Q: The target is a bacterial SnoaL-like domain protein: MESNSFVAAKNEQIELLRDGKPLEAFDAFFASSVQMYANDVLFADGAAEGRAKQEPFISAAQSIIGKIEDVVIDETRGLCAFRNLSQFVDGAGVAQQIDGLCWQRWDAGKVVEERYYDGEVMNALLKDGLLQDLAGHMTMKEAE

The starting antibody Fv, numbered sequentially along each chain, is: VH: QITLKESGPTLVKPTQTLTLTCTVSGFSLAEYLVHWIRQPPGKALEWLGVISFLDYKRYNAAFMSRLTITKDNSKNQVVLTMNNMDPVDTATYYCARRKSDDTYLDYWGQGTLVTVSS VL: DIQMTQSPSSLSASVGDRVTITCKASQDIFDDVAWYQQKPGKAPKLLIYDASNRHTGVPDRFSGSGYGTDFTFTISSLQPEDIATYFCQQDLQSPYTFGQGTKLEIK

The two are predicted to dock like this:
């Protein structure tokens, strides 16, 4: 149940992201105690802060298209990573695009840690093989 | 061997409800989604919908008022229900699979022709 | 909804010819296009995914290219067994719409 629960929940998160529903994915799958980082700088301590920081951008968007690729998991350790190449039209009607890498640690069917990377940090991590060794990344961050 | 097989009635009267079952083998519904697609005779394919892993549902808006998709992972079945059938709904109905991490439909069932006629 | 406009609707060609079929998306869909072959009375068969990748077991005479809105499917040297209807599908966002198809015949 635990392993199947993680795989099903991770898959549902990705389906919601692909359907342009990032707040629904957040509300469904992020633990209240989640810690979220952007380029290894603390972005949010807890789901309430994380939601409050993201909601204005998402709610103002006129449309959202979620392109999710490079999905990898470590099922026994509850780790997931994927690239999020999303397009949206912002509140002013301007087309915008993000291109980021999400690394997530799951526990009991919820995301308890998310590390978002973009730009040069993302590119360096991809070259260093983060997608091929999710557990190694976890070990390195725990040692810090 | 990967298989998908559509089963159900081949003749339905107008206003009746169509129920089709896709029975799958050789893969897990925990890793693959099953989509429903139809093809009216001589016309383009129409995507109907899919049910996701924890019951998130995506339906084509053109059909969503009369379309329900359910699944039973223990029976390896995905079920299409379409209410209020009309002769324009005459088509071959297919189920096809997609891996959860991919976007394309790599295996299709053989299809079942459903005729809606008085 | 994202519309896929496929052309031509039908095509006659000789064995050995190069065949080109196009699809145009109504908005940017990156490389999220699949191409299918459907022989008469049969289920569709996946040939190309992500605009340019051949599915397992697909002969190398079949290829695809494109990014954004304009996509091309090519048979480099037509064979008799390639008689079929070919169609594209965008698989970026639901509803996952199909092109109307191109019926390919040997003259």
């Amino acid at each position: 149940m635990e392993s199947n629960s993680f795989v099903a929940a991770k898959n549902e998160q990705i389906e919601l992201l692909r359907d342009g529903k990032p707040l629904e994915a957040f509300d469904a799958f992020f633990a209240s105690s989640v810690q979220m980082y952007a380029n290894d700088v603390l972005f949010a301590d807890g789901a309430a802060e994380g939601r409050a920081k993201q909601e204005p951008f998402i709610s103002a968007a006129q449309s959202i298209i979620g392109k999710i690729e490079d999905v990898v998991i470590d099922e026994t350790r509850g780790l997931c990573a994927f690239r999020n190449l999303s397009q949206f039209v912002d509140g002013a009607g301007v087309a915008q695009q993000i291109d980021g890498l999400c690394w997530q640690r799951w526990d009991a069917g919820k995301v308890v840690e998310e590390r978002y990377y973009d730009g040069e940090v993302m590119n360096a991590l991809l070259k260093d093989g983060l997608l091929q060794d999710l557990a190694g990344h976890m070990t390195m961050k725990e040692a810090e | 061997q990967i298989t998908l097989k559509e089963s159900g009635p081949t003749l339905v009267k107008p206003t009746q409800t169509l129920t089709l079952t896709c029975t799958v083998s050789g893969f897990s519904l925990a890793e693959y989604l099953v989509h429903w697609i139809r093809q009216p005779p001589g016309k383009a394919l129409e995507w109907l919908g899919v049910i996701s892993f924890l019951d998130y549902k995506r339906y084509n808006a053109a059909f969503m008022s009369r379309l329900t998709i359910t699944k039973d992972n223990s029976k390896n079945q995905v079920v299409l229900t379409m209410n209020n059938m009309d002769p324009v709904d005459t088509a071959t109905y297919y189920c096809a699979r997609r891996k959860s991490d991919d976007t394309y439909l790599d295996y299709w069932g053989q299809g079942t022709l459903v005729t809606v006629s008085s | 909804d994202i519309q896929m406009t496929q052309s031509p609707s039908s095509l006659s060609a000789s064995v050995g010819d190069r065949v080109t079929i196009t699809c145009k998306a109504s908005q940017d869909i990156f490389d999220d296009v699949a191409w299918y072959q459907q022989k008469p009375g049969k289920a569709p068969k996946l040939l190309i995914y992500d605009a340019s990748n051949r599915h397992t077991g697909v002969p190398d005479r079949f290829s695809g290219s494109g990014y954004g809105t304009d996509f091309t499917f090519t048979i480099s040297s037509l064979q008799p067994e390639d008689i079929a209807t070919y169609f594209c599908q965008q698989d970026l966002q639901s509803p996952y719409t199909f092109g109307q198809g191109t019926k390919l015949e040997i003259k």

A: All structures and outcomes here are model predictions, untested by experiment.

Q: Is there any binding penalty from VL Phe30Met with VL Ser94Lys?

A: None; the prediction is a bonus, and this design becomes the baseline. VL Ser94 hydrogen-bonds to target Asp19, whereas lysine forms salt bridges with both Glu15 and Asp19. VL Met30 keeps phenylalanine's contacts with target Lys67 and Gln87 but loses Leu85. The charge pairing plausibly helps, though neither substitution is tested alone.

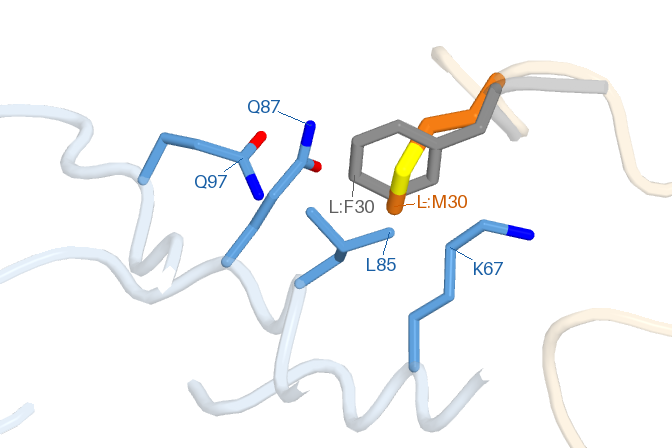
VL Phe30Met, old side chain gray and new orange, with target Lys67, Leu85 and Gln87 in blue. Each close-up shows one of several predicted models, with close polar atoms joined by dashes; the text follows the consensus of the predictions, so the two can differ.

Q: Is VH Asp102Tyr with VL Met30Lys deleterious to binding?

A: Yes, severely so in the prediction. No reliable bound arrangement emerges, so the new contacts are unknown. VH Asp102 only grazes target Arg18, while VL Met30 lies against target Lys67, which might repel another lysine.

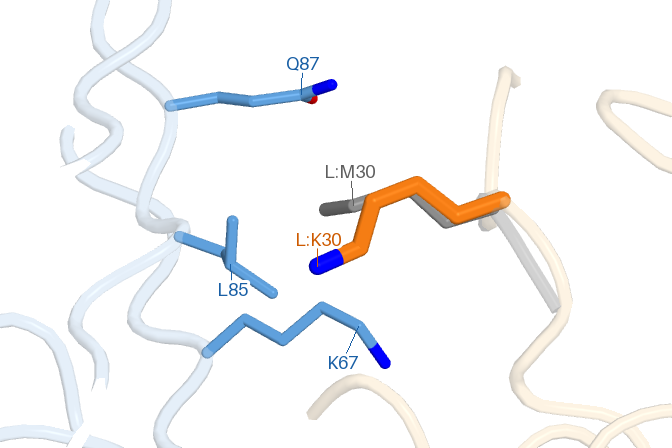
VL Met30Lys, overlaid on the baseline pose, with target Lys67, Leu85 and Gln87.

Q: I only have budget for designs that improve binding. Does VH Asp102Trp with VL Leu92Glu qualify?

A: It doesn't; predicted binding goes down. VL Leu92 rests against target Ile65 and Lys67, but glutamate keeps only Ile65, suggesting that nonpolar packing matters here. VH Trp102, like aspartate, hardly reaches target Arg18, and neighboring VH Asp101 loses its salt bridge to target Lys10.

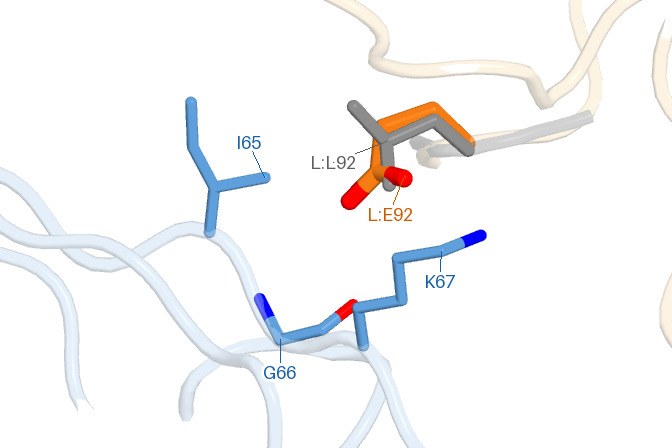
VL Leu92Glu with target Ile65, Gly66 and Lys67.

Q: Is the design with VH Thr103Leu and VL Leu92Met worse at binding than the baseline?

A: Yes, it is predicted to be far worse. VH Thr103 sits against target Arg18, and VL Leu92 against Ile65 and Lys67. The longer replacements may fit poorly, but without a dependable pose the cause is unclear.

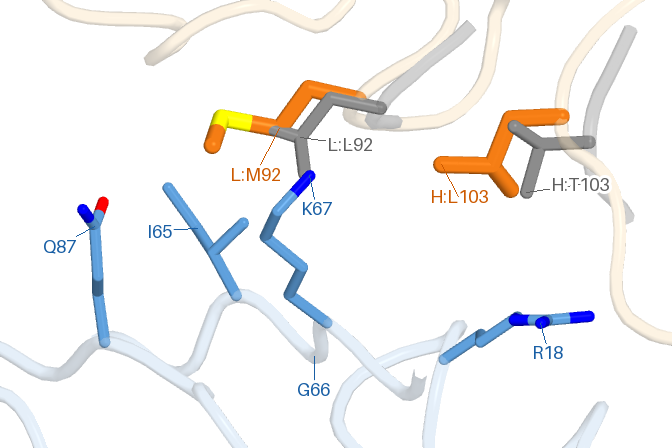
VL Leu92Met and VH Thr103Leu with target Arg18, Ile65 and Lys67.

Q: Any penalty from VH Thr103Trp with VL Asp31Asn?

A: Yes, a large predicted penalty. VL Asn31 removes a negative charge near target Glu69, but reduces the salt bridge with target Lys67 to a hydrogen bond. VH Trp103 still contacts target Arg18. Either the lost charge pair or the added bulk could be responsible.

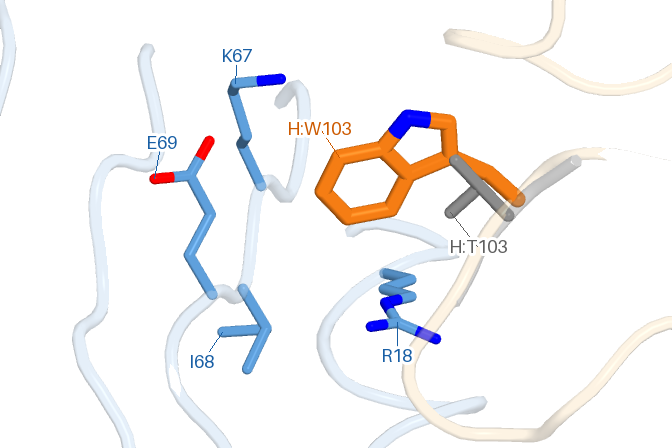
VH Thr103Trp with target Arg18, Lys67 and Glu69.

Q: Is VH Leu54Asn with VL Lys94His deleterious?

A: Yes, strongly deleterious to modelled binding. VH Leu54 contacts target Ala8, Glu12 and Phe29, while polar asparagine keeps only Glu12. Histidine at VL 94, usually uncharged, loses the salt bridges to target Glu15 and Asp19. Both losses may contribute.

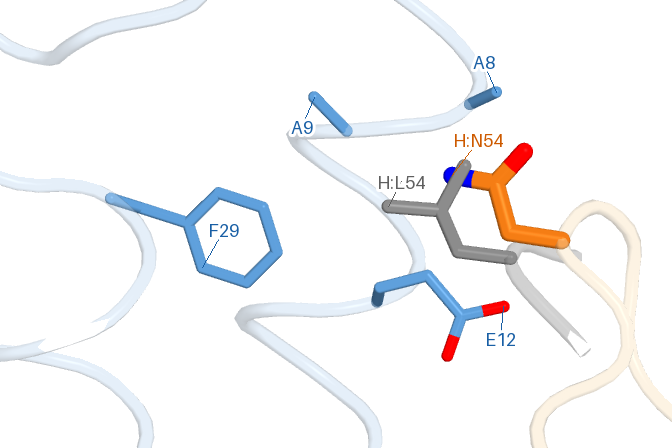
VH Leu54Asn with target Ala8, Glu12 and Phe29.

Q: Does VH Leu33Ser with VH Arg98Lys qualify for my budget?

A: It doesn't; predicted binding is about flat, so the baseline stays. VH Lys98 preserves arginine's salt bridge to target Glu15 and remains near the like-charged Arg18. VH Ser33 gives up only a marginal contact with that glutamate.

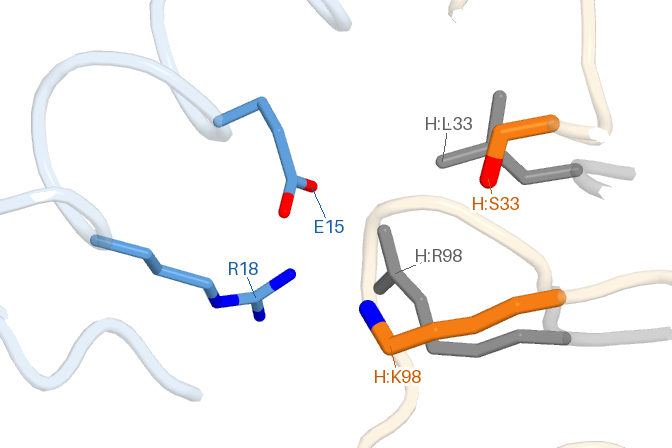
VH Arg98Lys and Leu33Ser with target Glu15 and Arg18.

Q: Is VH Arg98Tyr with VH Thr103Ile worse than the baseline?

A: Yes, computed binding is far worse. VH Tyr98 hydrogen-bonds to target Glu15 and Arg18, which may not repay the lost salt bridge to Glu15. VH Ile103 still lies against target Arg18, but VH Asp101 loses its backbone hydrogen bond to that residue.

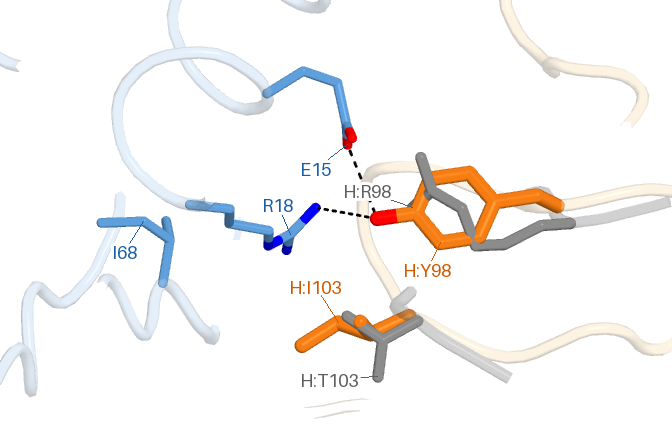
VH Arg98Tyr and Thr103Ile with target Glu15 and Arg18.

Q: Any penalty from VH Leu54Arg with VL Asp31Pro?

A: Yes, a penalty is predicted. VH Arg54 touches target Ala8 and Ala9 but loses leucine's hydrophobic contact with Phe29. VL Pro31 gives up the salt bridge to target Lys67 and makes no lasting contact in its place.

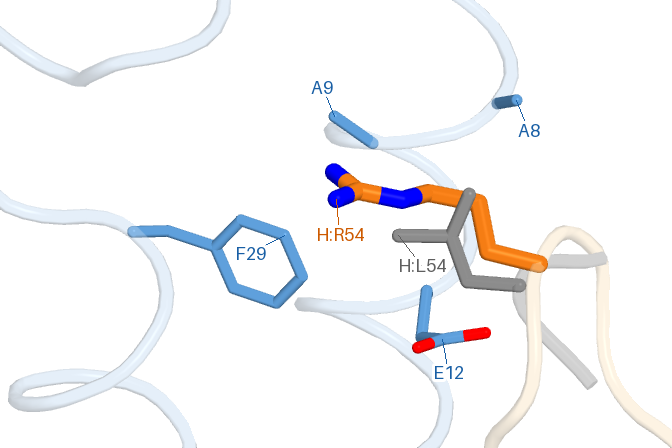
VH Leu54Arg with target Ala8, Ala9, Glu12 and Phe29.

Q: Is VH Ser100Ala with VL Lys94Tyr deleterious?

A: Yes, predicted binding falls sharply. VH Ala100 retains serine's packing against target Asn11 and its backbone hydrogen bond to Arg18. The likelier cause is VL Tyr94, which trades salt bridges with target Glu15 and Asp19 for a hydrogen bond to Glu15.

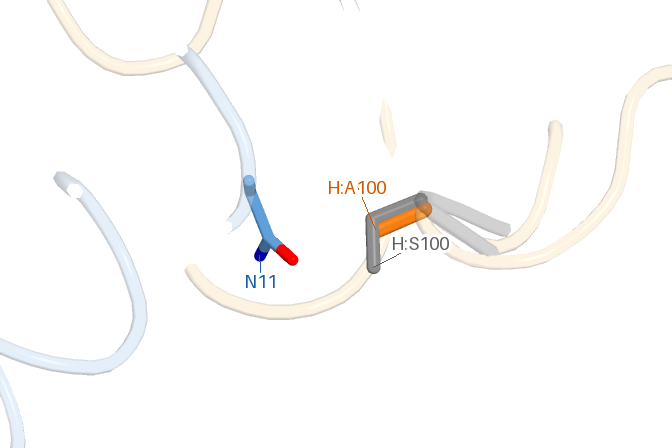
VH Ser100Ala with target Asn11.

Q: Does VH Leu54Asp with VH Tyr56Asp earn a place in my budget?

A: It doesn't; predicted binding drops steeply, and the complex cannot be placed with confidence. Both original side chains lie against target Glu12, with leucine also reaching Phe29 and tyrosine Leu16. Aspartates would plausibly sacrifice that packing and repel the glutamate.

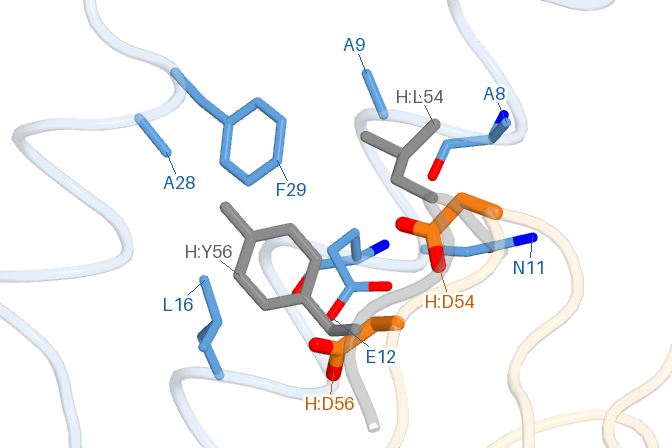
VH Leu54Asp and Tyr56Asp, overlaid on the baseline pose, with target Glu12, Leu16 and Phe29.

Q: Is VH Tyr56Asn with VH Arg58Asn worse than the baseline?

A: Yes, it is expected to bind worse. VH Asn56 hydrogen-bonds to target Glu12 but lacks tyrosine's packing against Glu12 and Leu16. VH Asn58 loses arginine's salt bridges to target Glu12 and Asp19. Short, neutral side chains seem a poorer match for this acidic stretch.

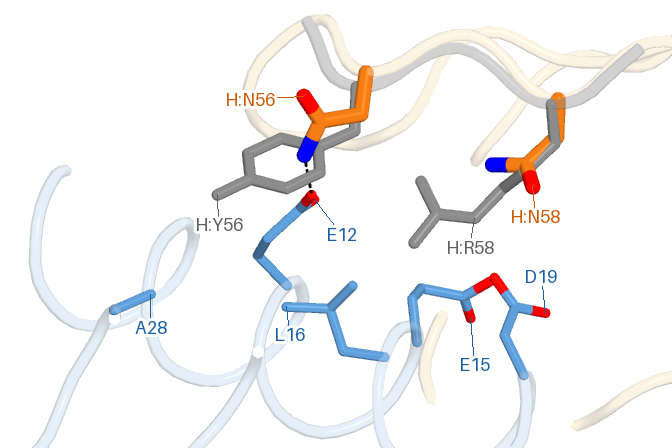
VH Tyr56Asn and Arg58Asn with target Glu12, Leu16 and Asp19.

Q: Any penalty from VH Ser100Leu with VH Asp101Trp?

A: Yes, a modelled penalty. VH Trp101 spreads across target residues including Val7, Ile14 and Ile73, but loses aspartate's salt bridge to Lys10. Backbone hydrogen bonds also disappear between VH 100 and target Arg18, and from VH Phe53 and Leu54 to target Glu12. The extra bulk may shift the loops.

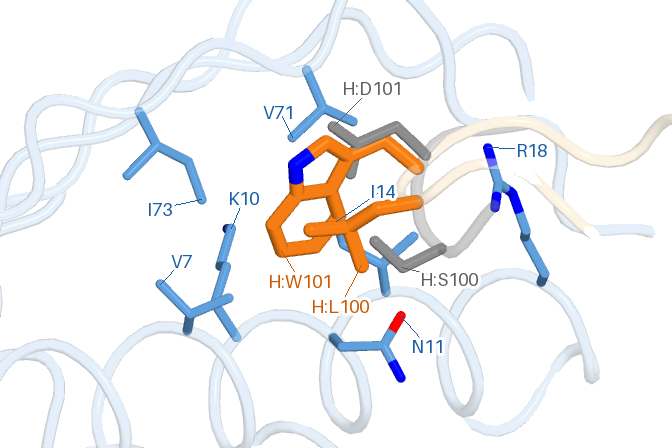
VH Asp101Trp and Ser100Leu with target Lys10, Asn11, Ile14 and Arg18.

Q: Is VH Ser100Ala with VH Asp102Tyr deleterious?

A: No; it is predicted to be advantageous, and both substitutions join the baseline. The contacts don't explain why. VH Ala100 keeps serine's interactions with target Asn11 and Arg18, VH Tyr102 only brushes Arg18, and VH Asp101 loses its salt bridge to target Lys10. Each substitution also appears in an earlier losing design, which suggests that their partners there, VL Lys94Tyr and VL Met30Lys, do the damage.

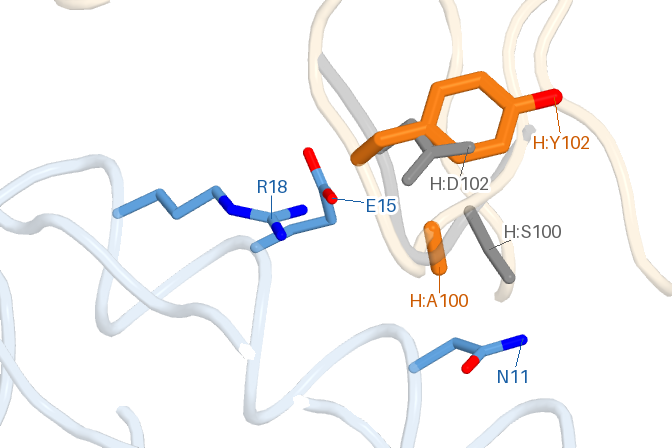
VH Ser100Ala and Asp102Tyr with target Asn11, Glu15 and Arg18.

Q: Does VH Leu29Phe with VH Ala30Leu qualify for my budget?

A: It doesn't; predicted binding is roughly level, and neither is kept. VH 29 makes no stable target contact either way. VH Leu30 adds packing against target Val7 and Ala8 and a backbone hydrogen bond to Asn11, perhaps offset by VH Phe53 losing contacts along the same helix.

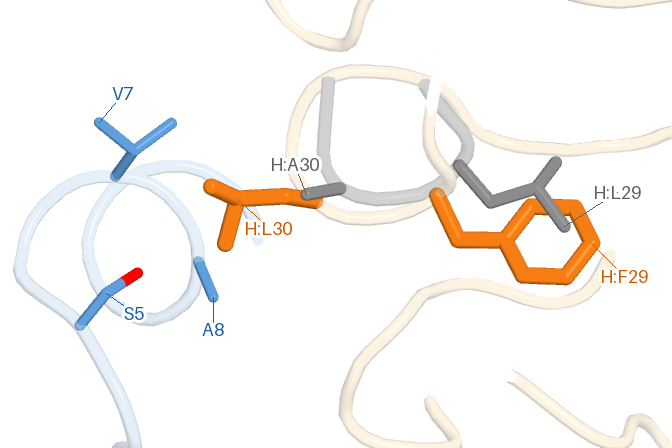
VH Ala30Leu and Leu29Phe with target Ser5, Val7 and Ala8.

Q: Which design is best overall?

A: The one carrying VL Phe30Met, VL Ser94Lys, VH Ser100Ala and VH Asp102Tyr, predicted to bind far better than the start, with a confidently modelled interface: VH: QITLKESGPTLVKPTQTLTLTCTVSGFSLAEYLVHWIRQPPGKALEWLGVISFLDYKRYNAAFMSRLTITKDNSKNQVVLTMNNMDPVDTATYYCARRKADYTYLDYWGQGTLVTVSS VL: DIQMTQSPSSLSASVGDRVTITCKASQDIMDDVAWYQQKPGKAPKLLIYDASNRHTGVPDRFSGSGYGTDFTFTISSLQPEDIATYFCQQDLQKPYTFGQGTKLEIK

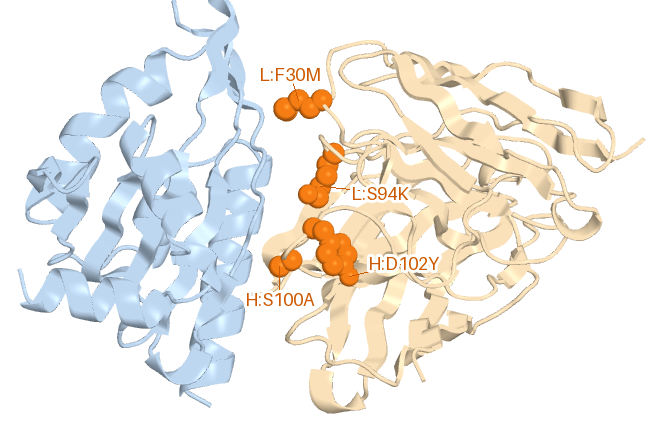
The final complex, target pale blue and binder pale orange, with side chains that differ from the start as orange spheres.

Q: What does this target want from a binder?

A: The predictions favor positive charges facing target Glu12, Glu15 and Asp19: VL Lys94, VH Arg58, and arginine or lysine at VH 98. Target Lys67 pairs with acidic VL Asp31 and Asp32. Hydrophobic packing is favored from VH Leu54 and Tyr56 around target Phe29 and Leu16, and from VL Met30 and Leu92 around target Lys67. Near target Asn11 and Arg18, the preferred combination is small VH Ala100 and Thr103 with VH Tyr102.

Designs fare worse when they remove the charges at VL 31, VL 94, VH 58 or VH 98, put polar or charged side chains at those packing positions, or enlarge VH 100 or 103. Because the substitutions come in pairs, each single-position preference remains an inference.